Nanobody design against a bacterial nucleotidyl transferase domain protein

The starting design is a nanobody that sits against its target, a bacterial polymerase nucleotidyl transferase domain-containing protein, using all three CDRs and part of its framework.

Target sequence: MDIEQFLHEKRDDIRAVAAKHGAYNIRIFGSVVRGEAGPDSDIDFLVDAGPTTSSWFPAGLILDLEKILGRRVEIVTEKALNPYIREHVLAEVKPL

Starting nanobody: QVQLQESGGGLVQPGGSLRLSCAASGSISAFRAVGWYRQPPGKQREWVATIYRSGIAEYADSVKGRFAISRDNAKNTVYLQMNDLKPEDTAVYYCNAVRFGSESWGQGTQVTVSS

Computed backbone of the complex, before any changes:
């Protein structure tokens, strides 16, 4: 199964987990969207953190996502990216 | 299975600096995320900063520009440099590391910012 198709099929679960932790606007980027992901590639998510996050964010969000996806996950917020990296990431992001 | 040990806490005056260390019992190069959380007196634990395996660092708004997280893979240690400390930074600071499917917490180190 294509990893992008797999993520799309899980999109409601991913969004529910993100909302539990106070994250929203969940997008993917990196090797998955570029078609360069192998079986061992991390899934890179770009999120926005709301005004109130869980006390376990971001570790808990990573763990919860890894549980439902069965793959290594990395998350970043848009605010955490320096301007150069942010521009490149935003140019390639895809919604779930 | 991986044990984390924090150190570097103490009493410091407002405007001062401290450097916290989080030493891991094993290689940190495989950790997806290593982060710092803090629990101020009488409050819930809150996130401070995280460094990902990619090297990207994220910070809570309240510490951005004042704190810097870094790692030394050769020493299996993650650092939190805390500058321009304020009384509201007073808390027990905990290190957390995420591996695939699991996490580890340290026991905490006390940071007290008081005149």
């Amino acid at each position: 199964m294509d990893i992008e198709q797999f993520l799309h099929e899980k999109r409601d679960d991913i969004r529910a987990v993100a909302a539990k932790h106070g994250a929203y606007n969940i997008r993917i980027f990196g090797s998955v969207v570029r078609g360069e992901a192998g079986p061992d590639s991390d899934i890179d998510f770009l999120v926005d953190a709301g005004p109130t996050t869980s006390s376990w964010f971001p570790a808990g969000l990573i763990l919860d996502l890894e549980k439902i996806l069965g793959r290594r996950v990395e998350i970043v917020t848009e605010k955490a990216l320096n301007p150069y990296i942010r521009e490149h990431v935003l140019a390639e992001v895809k919604p779930l | 299975q991986v044990q984390l040990q924090e150190s570097g806490g103490g009493l410091v005056q407002p405007g001062g600096s401290l450097r916290l260390s989080c030493a891991a019992s094993g290689s940190i190069s495989a950790f997806r995320a290593v982060g710092w959380y803090r629990q101020p007196p009488g409050k819930q634990r809150e996130w401070v900063a995280t460094i990902y395996r990619s090297g990207i660092a994220e910070y809570a708004d309240s510490v951005k520009g004042r704190f810097a997280i870094s790692r030394d893979n050769a020493k299996n240690t993650v650092y939190l440099q805390m500058n321009d400390l304020k009384p509201e930074d007073t808390a027990v600071y905990y290190c957390n590391a995420v591996r695939f499917g699991s996490e580890s917490w340290g026991q905490g180190t006390q940071v007290t910012v008081s005149s």

Numbering is sequential along each chain, not by an antibody scheme. The nanobody's framework residues Tyr37 and Trp47 cover the target's Trp56–Pro58 stretch. CDR2 follows the target's Glu74–Thr77 strand, while CDR3 lies across a helix bearing target Ala59, Leu63 and Glu66. From CDR1, Arg32 forms a salt bridge with that glutamate. All structures and outcomes here come from a prediction model and its interface score, not from experiment.

1. The CDR3 swap p.Phe100Asn is inferior to the starting design by the score. The phenylalanine rests against target Glu66, Gly70, Arg71 and Arg72, whereas with asparagine the model cannot place the nanobody reliably. A small amide probably cannot replace a broad ring against these long side chains.

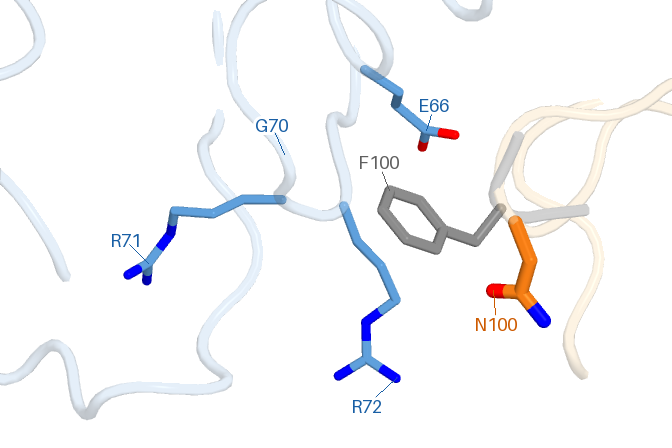
p.Phe100Asn near target Glu66, Gly70, Arg71 and Arg72, with the old side chain gray, the new one orange and target residues blue. In every panel, a dashed line is a polar contact in that particular model; only those that persist from model to model count as bonds in the text.

2. Next door, p.Gly101Ala is predicted to be neutral. Either residue hydrogen-bonds to target Glu66 through its backbone, and the methyl adds no contact. Glycine stays.

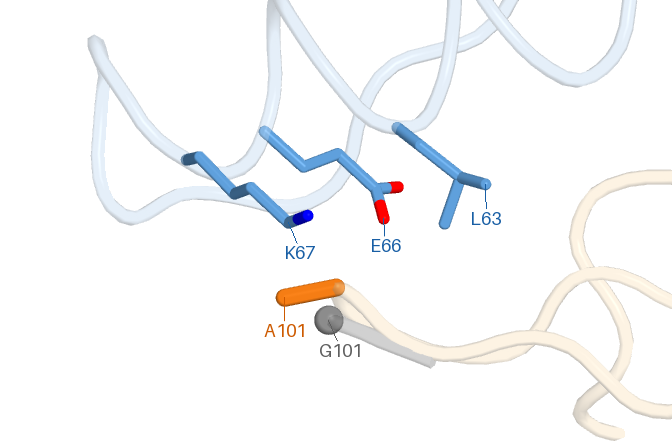
p.Gly101Ala beside target Leu63, Glu66 and Lys67.

3. With p.Tyr52Leu in CDR2, the modelled interface improves. Tyrosine leans on target Ile75 and hydrogen-bonds to its backbone, while leucine only grazes target Glu74–Val76. These contacts do not explain the gain. This candidate becomes the current lead.

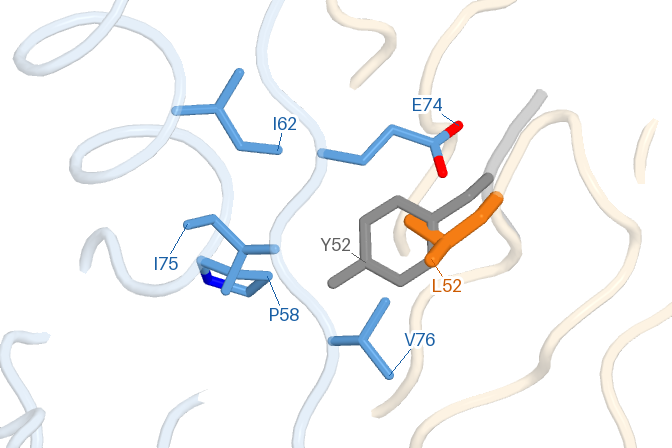
p.Tyr52Leu with target Pro58, Ile62 and Glu74–Val76.

4. The calculation disfavors p.Glu58His, also in CDR2. Glutamate hydrogen-bonds to both the backbone and side chain of target Thr77 and touches target Ala80. Histidine leaves the docking uncertain, perhaps because its rigid ring cannot reproduce those bonds.

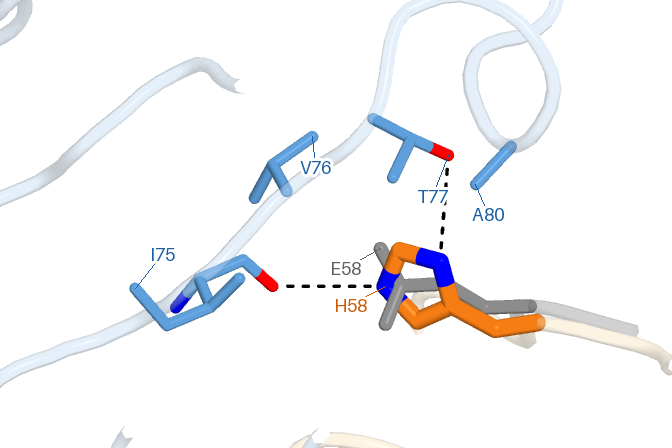
p.Glu58His beside target Ile75–Thr77 and Ala80.

5. Combining p.Arg32Leu, p.Leu52Tyr and p.Gly101Arg is predicted to be strongly deleterious. In the current lead, Arg32 pairs with target Asp42 and lies against target Arg72, Leu52 skims the strand, and Gly101 bonds to target Glu66. No dependable binding mode emerges for the candidate. Losing the salt bridge may matter, but the three effects cannot be separated.

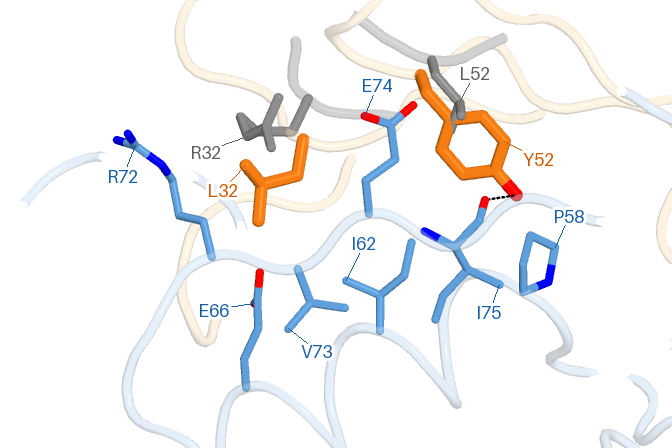
p.Arg32Leu and p.Leu52Tyr among target Pro58, Ile62, Glu66 and Arg72–Ile75.

6. On its own, p.Arg32Tyr is far inferior by the score. Again the model finds no convincing placement. Tyrosine removes the like-charge pairing with target Arg72 but also the salt bridge to target Asp42, which suggests that reaching the acid matters more than avoiding that repulsion.

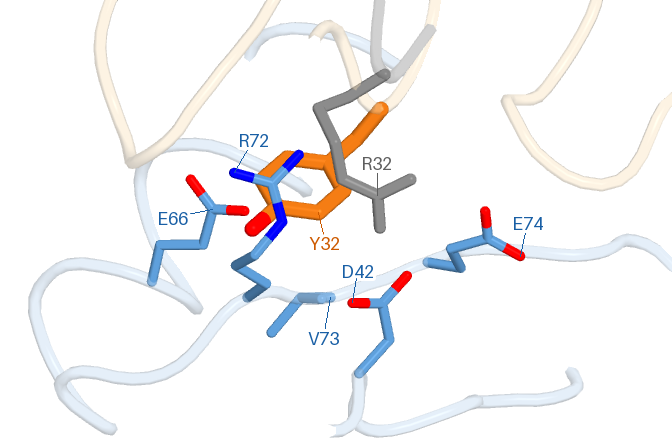
p.Arg32Tyr, laid onto the earlier design's pose, with target Asp42, Glu66 and Arg72–Glu74.

7. With p.Ala57Tyr, p.Val98Ile and p.Ser102Ile together, the modelled interface deteriorates sharply. Val98 sits against the target helix at Ala59, Ile62 and Leu63, while Ala57 and Ser102 just brush target Ala80 and Leu63, respectively. All three grow, and the arrangement becomes uncertain. Crowding is plausible, though no single swap can be blamed.

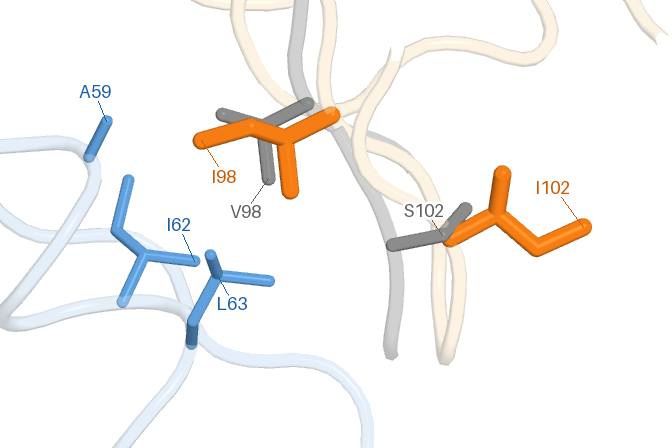
p.Val98Ile and p.Ser102Ile facing target Ala59, Ile62 and Leu63.

8. The swap p.Glu58Gln is favored by the calculation. Glutamine keeps both bonds to target Thr77 and the contact with target Ala80, and adds a hydrogen bond to the backbone of target Ile75. It has glutamate's reach, which histidine lacks, and its amide can donate to a backbone carbonyl, a likely source of the gain. Gln58 joins Leu52 in the current lead.

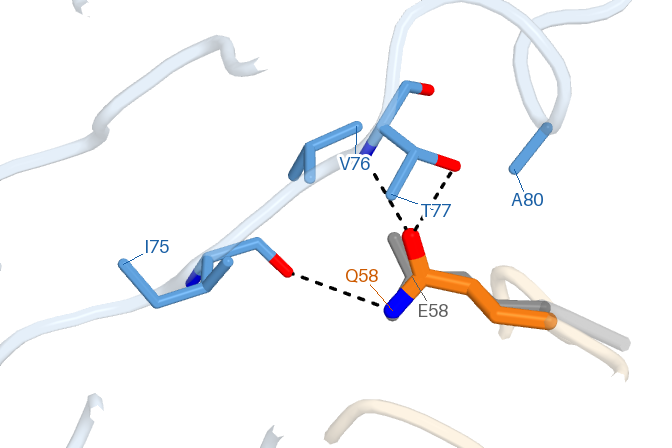
p.Glu58Gln alongside target Ile75–Thr77 and Ala80.

9. In CDR2, p.Thr50Ala is predicted to be deleterious. Both residues touch target Pro58, and nanobody Trp105 gains a contact with target Trp56. Alanine may cover the proline less fully, but the contacts offer no clear explanation.

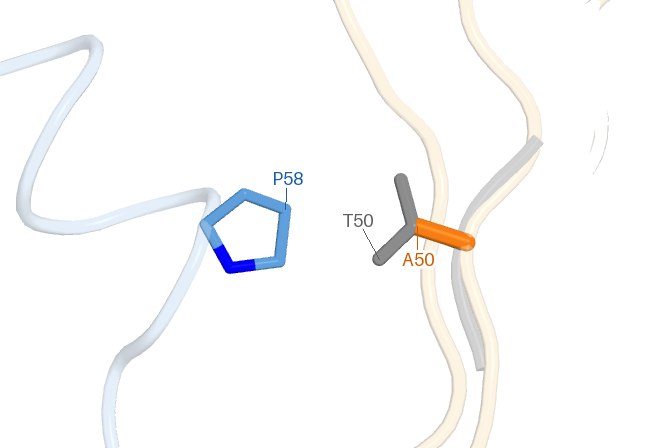
p.Thr50Ala next to target Pro58.

10. The CDR3 trio p.Arg99Tyr, p.Phe100Met and p.Gly101Arg is inferior by the score. Position 99 loses its faint contact with target Leu63 and Glu66, and methionine holds none of the phenylalanine's contacts steadily. Arg101 touches target Gly70 but lacks the backbone bond to target Glu66. Nanobody Ser54 gains a backbone bond to target Glu74. The result fits a need for a ring at 100 without isolating it.

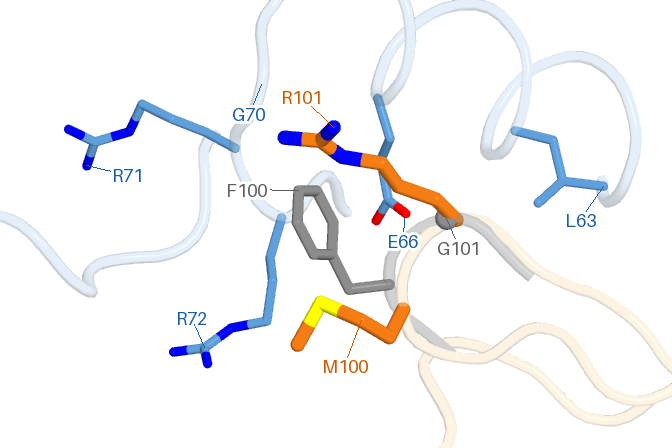
p.Gly101Arg and p.Phe100Met with target Leu63, Glu66 and Gly70–Arg72.

11. The score is essentially unchanged by p.Arg53Tyr in CDR2. A salt bridge to target Asp42 gives way to backbone hydrogen bonds from nanobody residues 53 and 54 to target Glu74, and nanobody Val98 loses touch with target Ile62. This arginine looks more dispensable than Arg32, though the current lead keeps it.

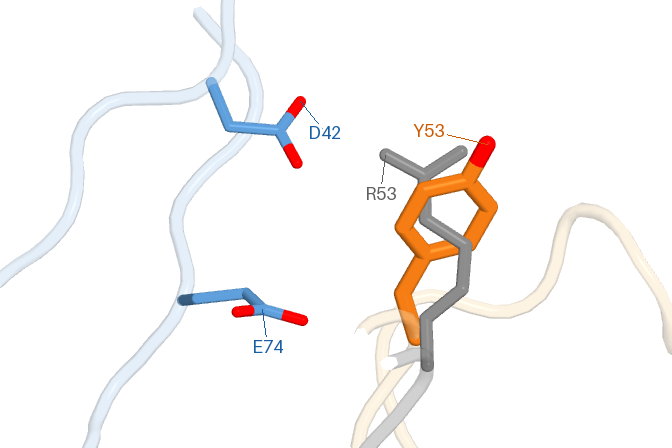
p.Arg53Tyr near target Asp42 and Glu74.

12. With p.Thr50Tyr, the modelled interface deteriorates. The ring keeps the contact with target Pro58 and reaches target Ile62, and nanobody Gln58 now meets target Val76, but nanobody Ser54 loses its hydrogen bond to target Glu74. That loss, or a hydroxyl poorly suited to nonpolar surroundings, might outweigh the added contact.

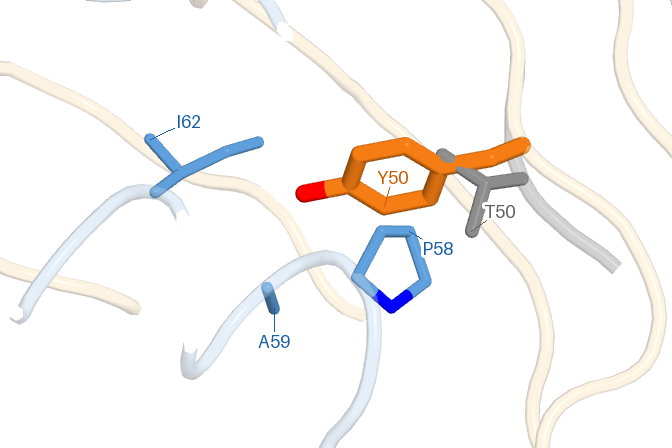
p.Thr50Tyr with target Pro58, Ala59 and Ile62.

13. Paired, p.Leu52Asn and p.Glu103Asp are predicted to be neutral. Leucine, by now resting against target Glu74 and Val76, yields to an asparagine that hydrogen-bonds to that glutamate, while nanobody Ser54 loses its own bond there. In CDR3, aspartate preserves the hydrogen bond to target Trp56 and the contacts with it and Leu63. The exchange seems even, and neither swap is adopted here.

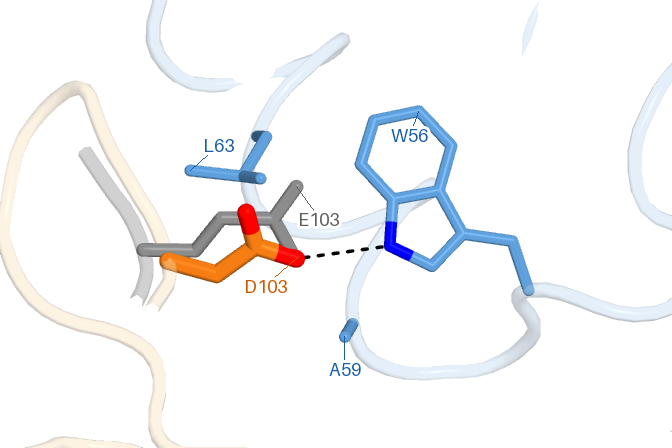
p.Glu103Asp beside target Trp56, Ala59 and Leu63.

14. The combination of p.Ala33Thr, p.Phe100Tyr and p.Glu103Asp is superior by the score. In CDR1, threonine settles against target Ile62, which alanine hardly reaches. Tyr100 retains the ring's contacts and adds a hydrogen bond to the backbone of target Gly70, while Asp103 behaves like the glutamate. Elsewhere, nanobody Lys64 gains a bond to the backbone of target Lys79, and Tyr37 and Ser54 each lose a hydrogen bond. Thr33 and Tyr100 are plausible contributors, but neither is tested alone. All three swaps enter the current lead.

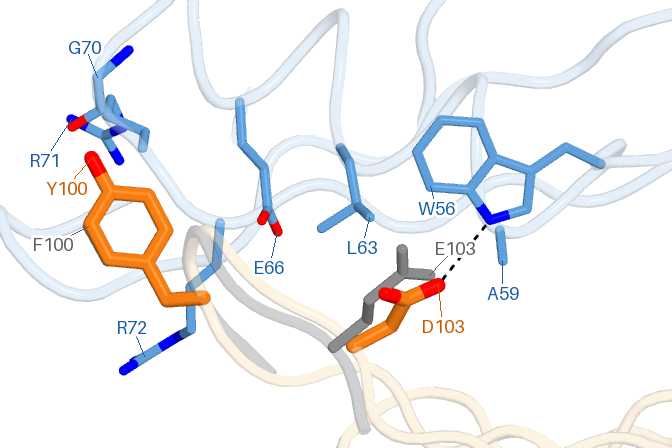
p.Phe100Tyr and p.Glu103Asp with target Trp56, Ala59, Leu63, Glu66 and Gly70–Arg72.

15. At the base of CDR3, p.Asn96Leu is strongly disfavored by the calculation. Asparagine only skims target Trp56 and Ala59, and leucine skims just the latter. Yet nanobody Val98 loses its contact with target Ala59, and Tyr100 its bond to target Gly70. Asn96 may therefore help position the loop.

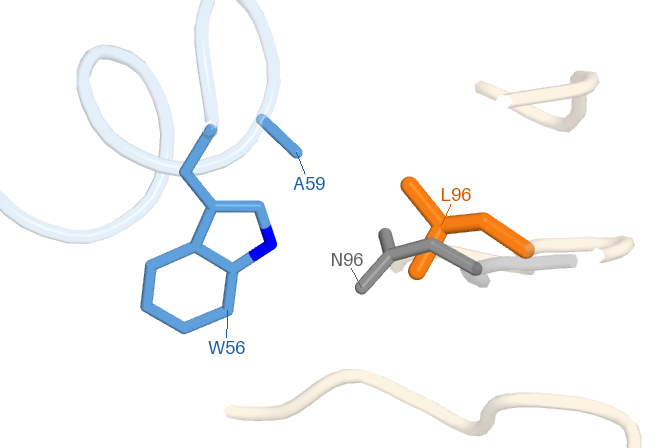
p.Asn96Leu near target Trp56 and Ala59.

16. Together, p.Thr50Phe and p.Gly101Leu are predicted to be beneficial. Phe50 lies against target Pro58, which nanobody Trp47 no longer touches. Leu101 keeps the backbone bond to target Glu66 and adds side-chain contact with it and Lys67, which alanine did not provide. Nanobody Tyr37 regains its bond to the backbone of target Phe57, and Val98 its contact with target Ile62. Both swaps are kept. Since tyrosine at 50 was disfavored, either the missing hydroxyl matters or Leu101 carries the gain.

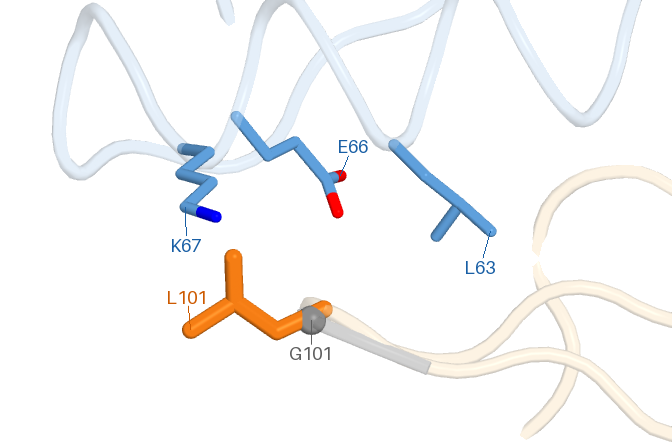
p.Gly101Leu beside target Leu63, Glu66 and Lys67.

This last candidate is the best overall, far superior to the start by the score and with a confidently modelled interface. It carries p.Ala33Thr, p.Thr50Phe, p.Tyr52Leu, p.Glu58Gln, p.Phe100Tyr, p.Gly101Leu and p.Glu103Asp.

Final nanobody: QVQLQESGGGLVQPGGSLRLSCAASGSISAFRTVGWYRQPPGKQREWVAFILRSGIAQYADSVKGRFAISRDNAKNTVYLQMNDLKPEDTAVYYCNAVRYLSDSWGQGTQVTVSS

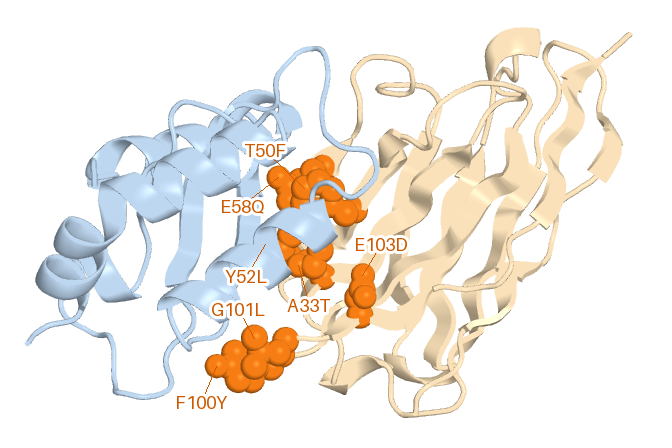
The final complex, with the target pale blue, the nanobody pale orange and side chains that differ from the start as orange spheres.

For this target, the predictions favor a nanobody with arginine at 32, bridging target Asp42 and Glu66, and an aromatic ring at 100 against target Glu66 and Gly70–Arg72. Along the target strand, they favor glutamine at 58 for backbone hydrogen bonding and leucine over tyrosine at 52. The target's largely nonpolar Trp56–Leu63 surface is covered by nanobody Tyr37, Trp47 and Val98, with either acid at 103 bonding to the tryptophan. Thr33, Phe50 and Leu101 suit the model too, though only as parts of combinations. The calculations argue against replacing Arg32 with an uncharged residue, losing the ring at 100, histidine at 58, alanine or tyrosine at 50, leucine at 96, and enlarging 57, 98 and 102 together.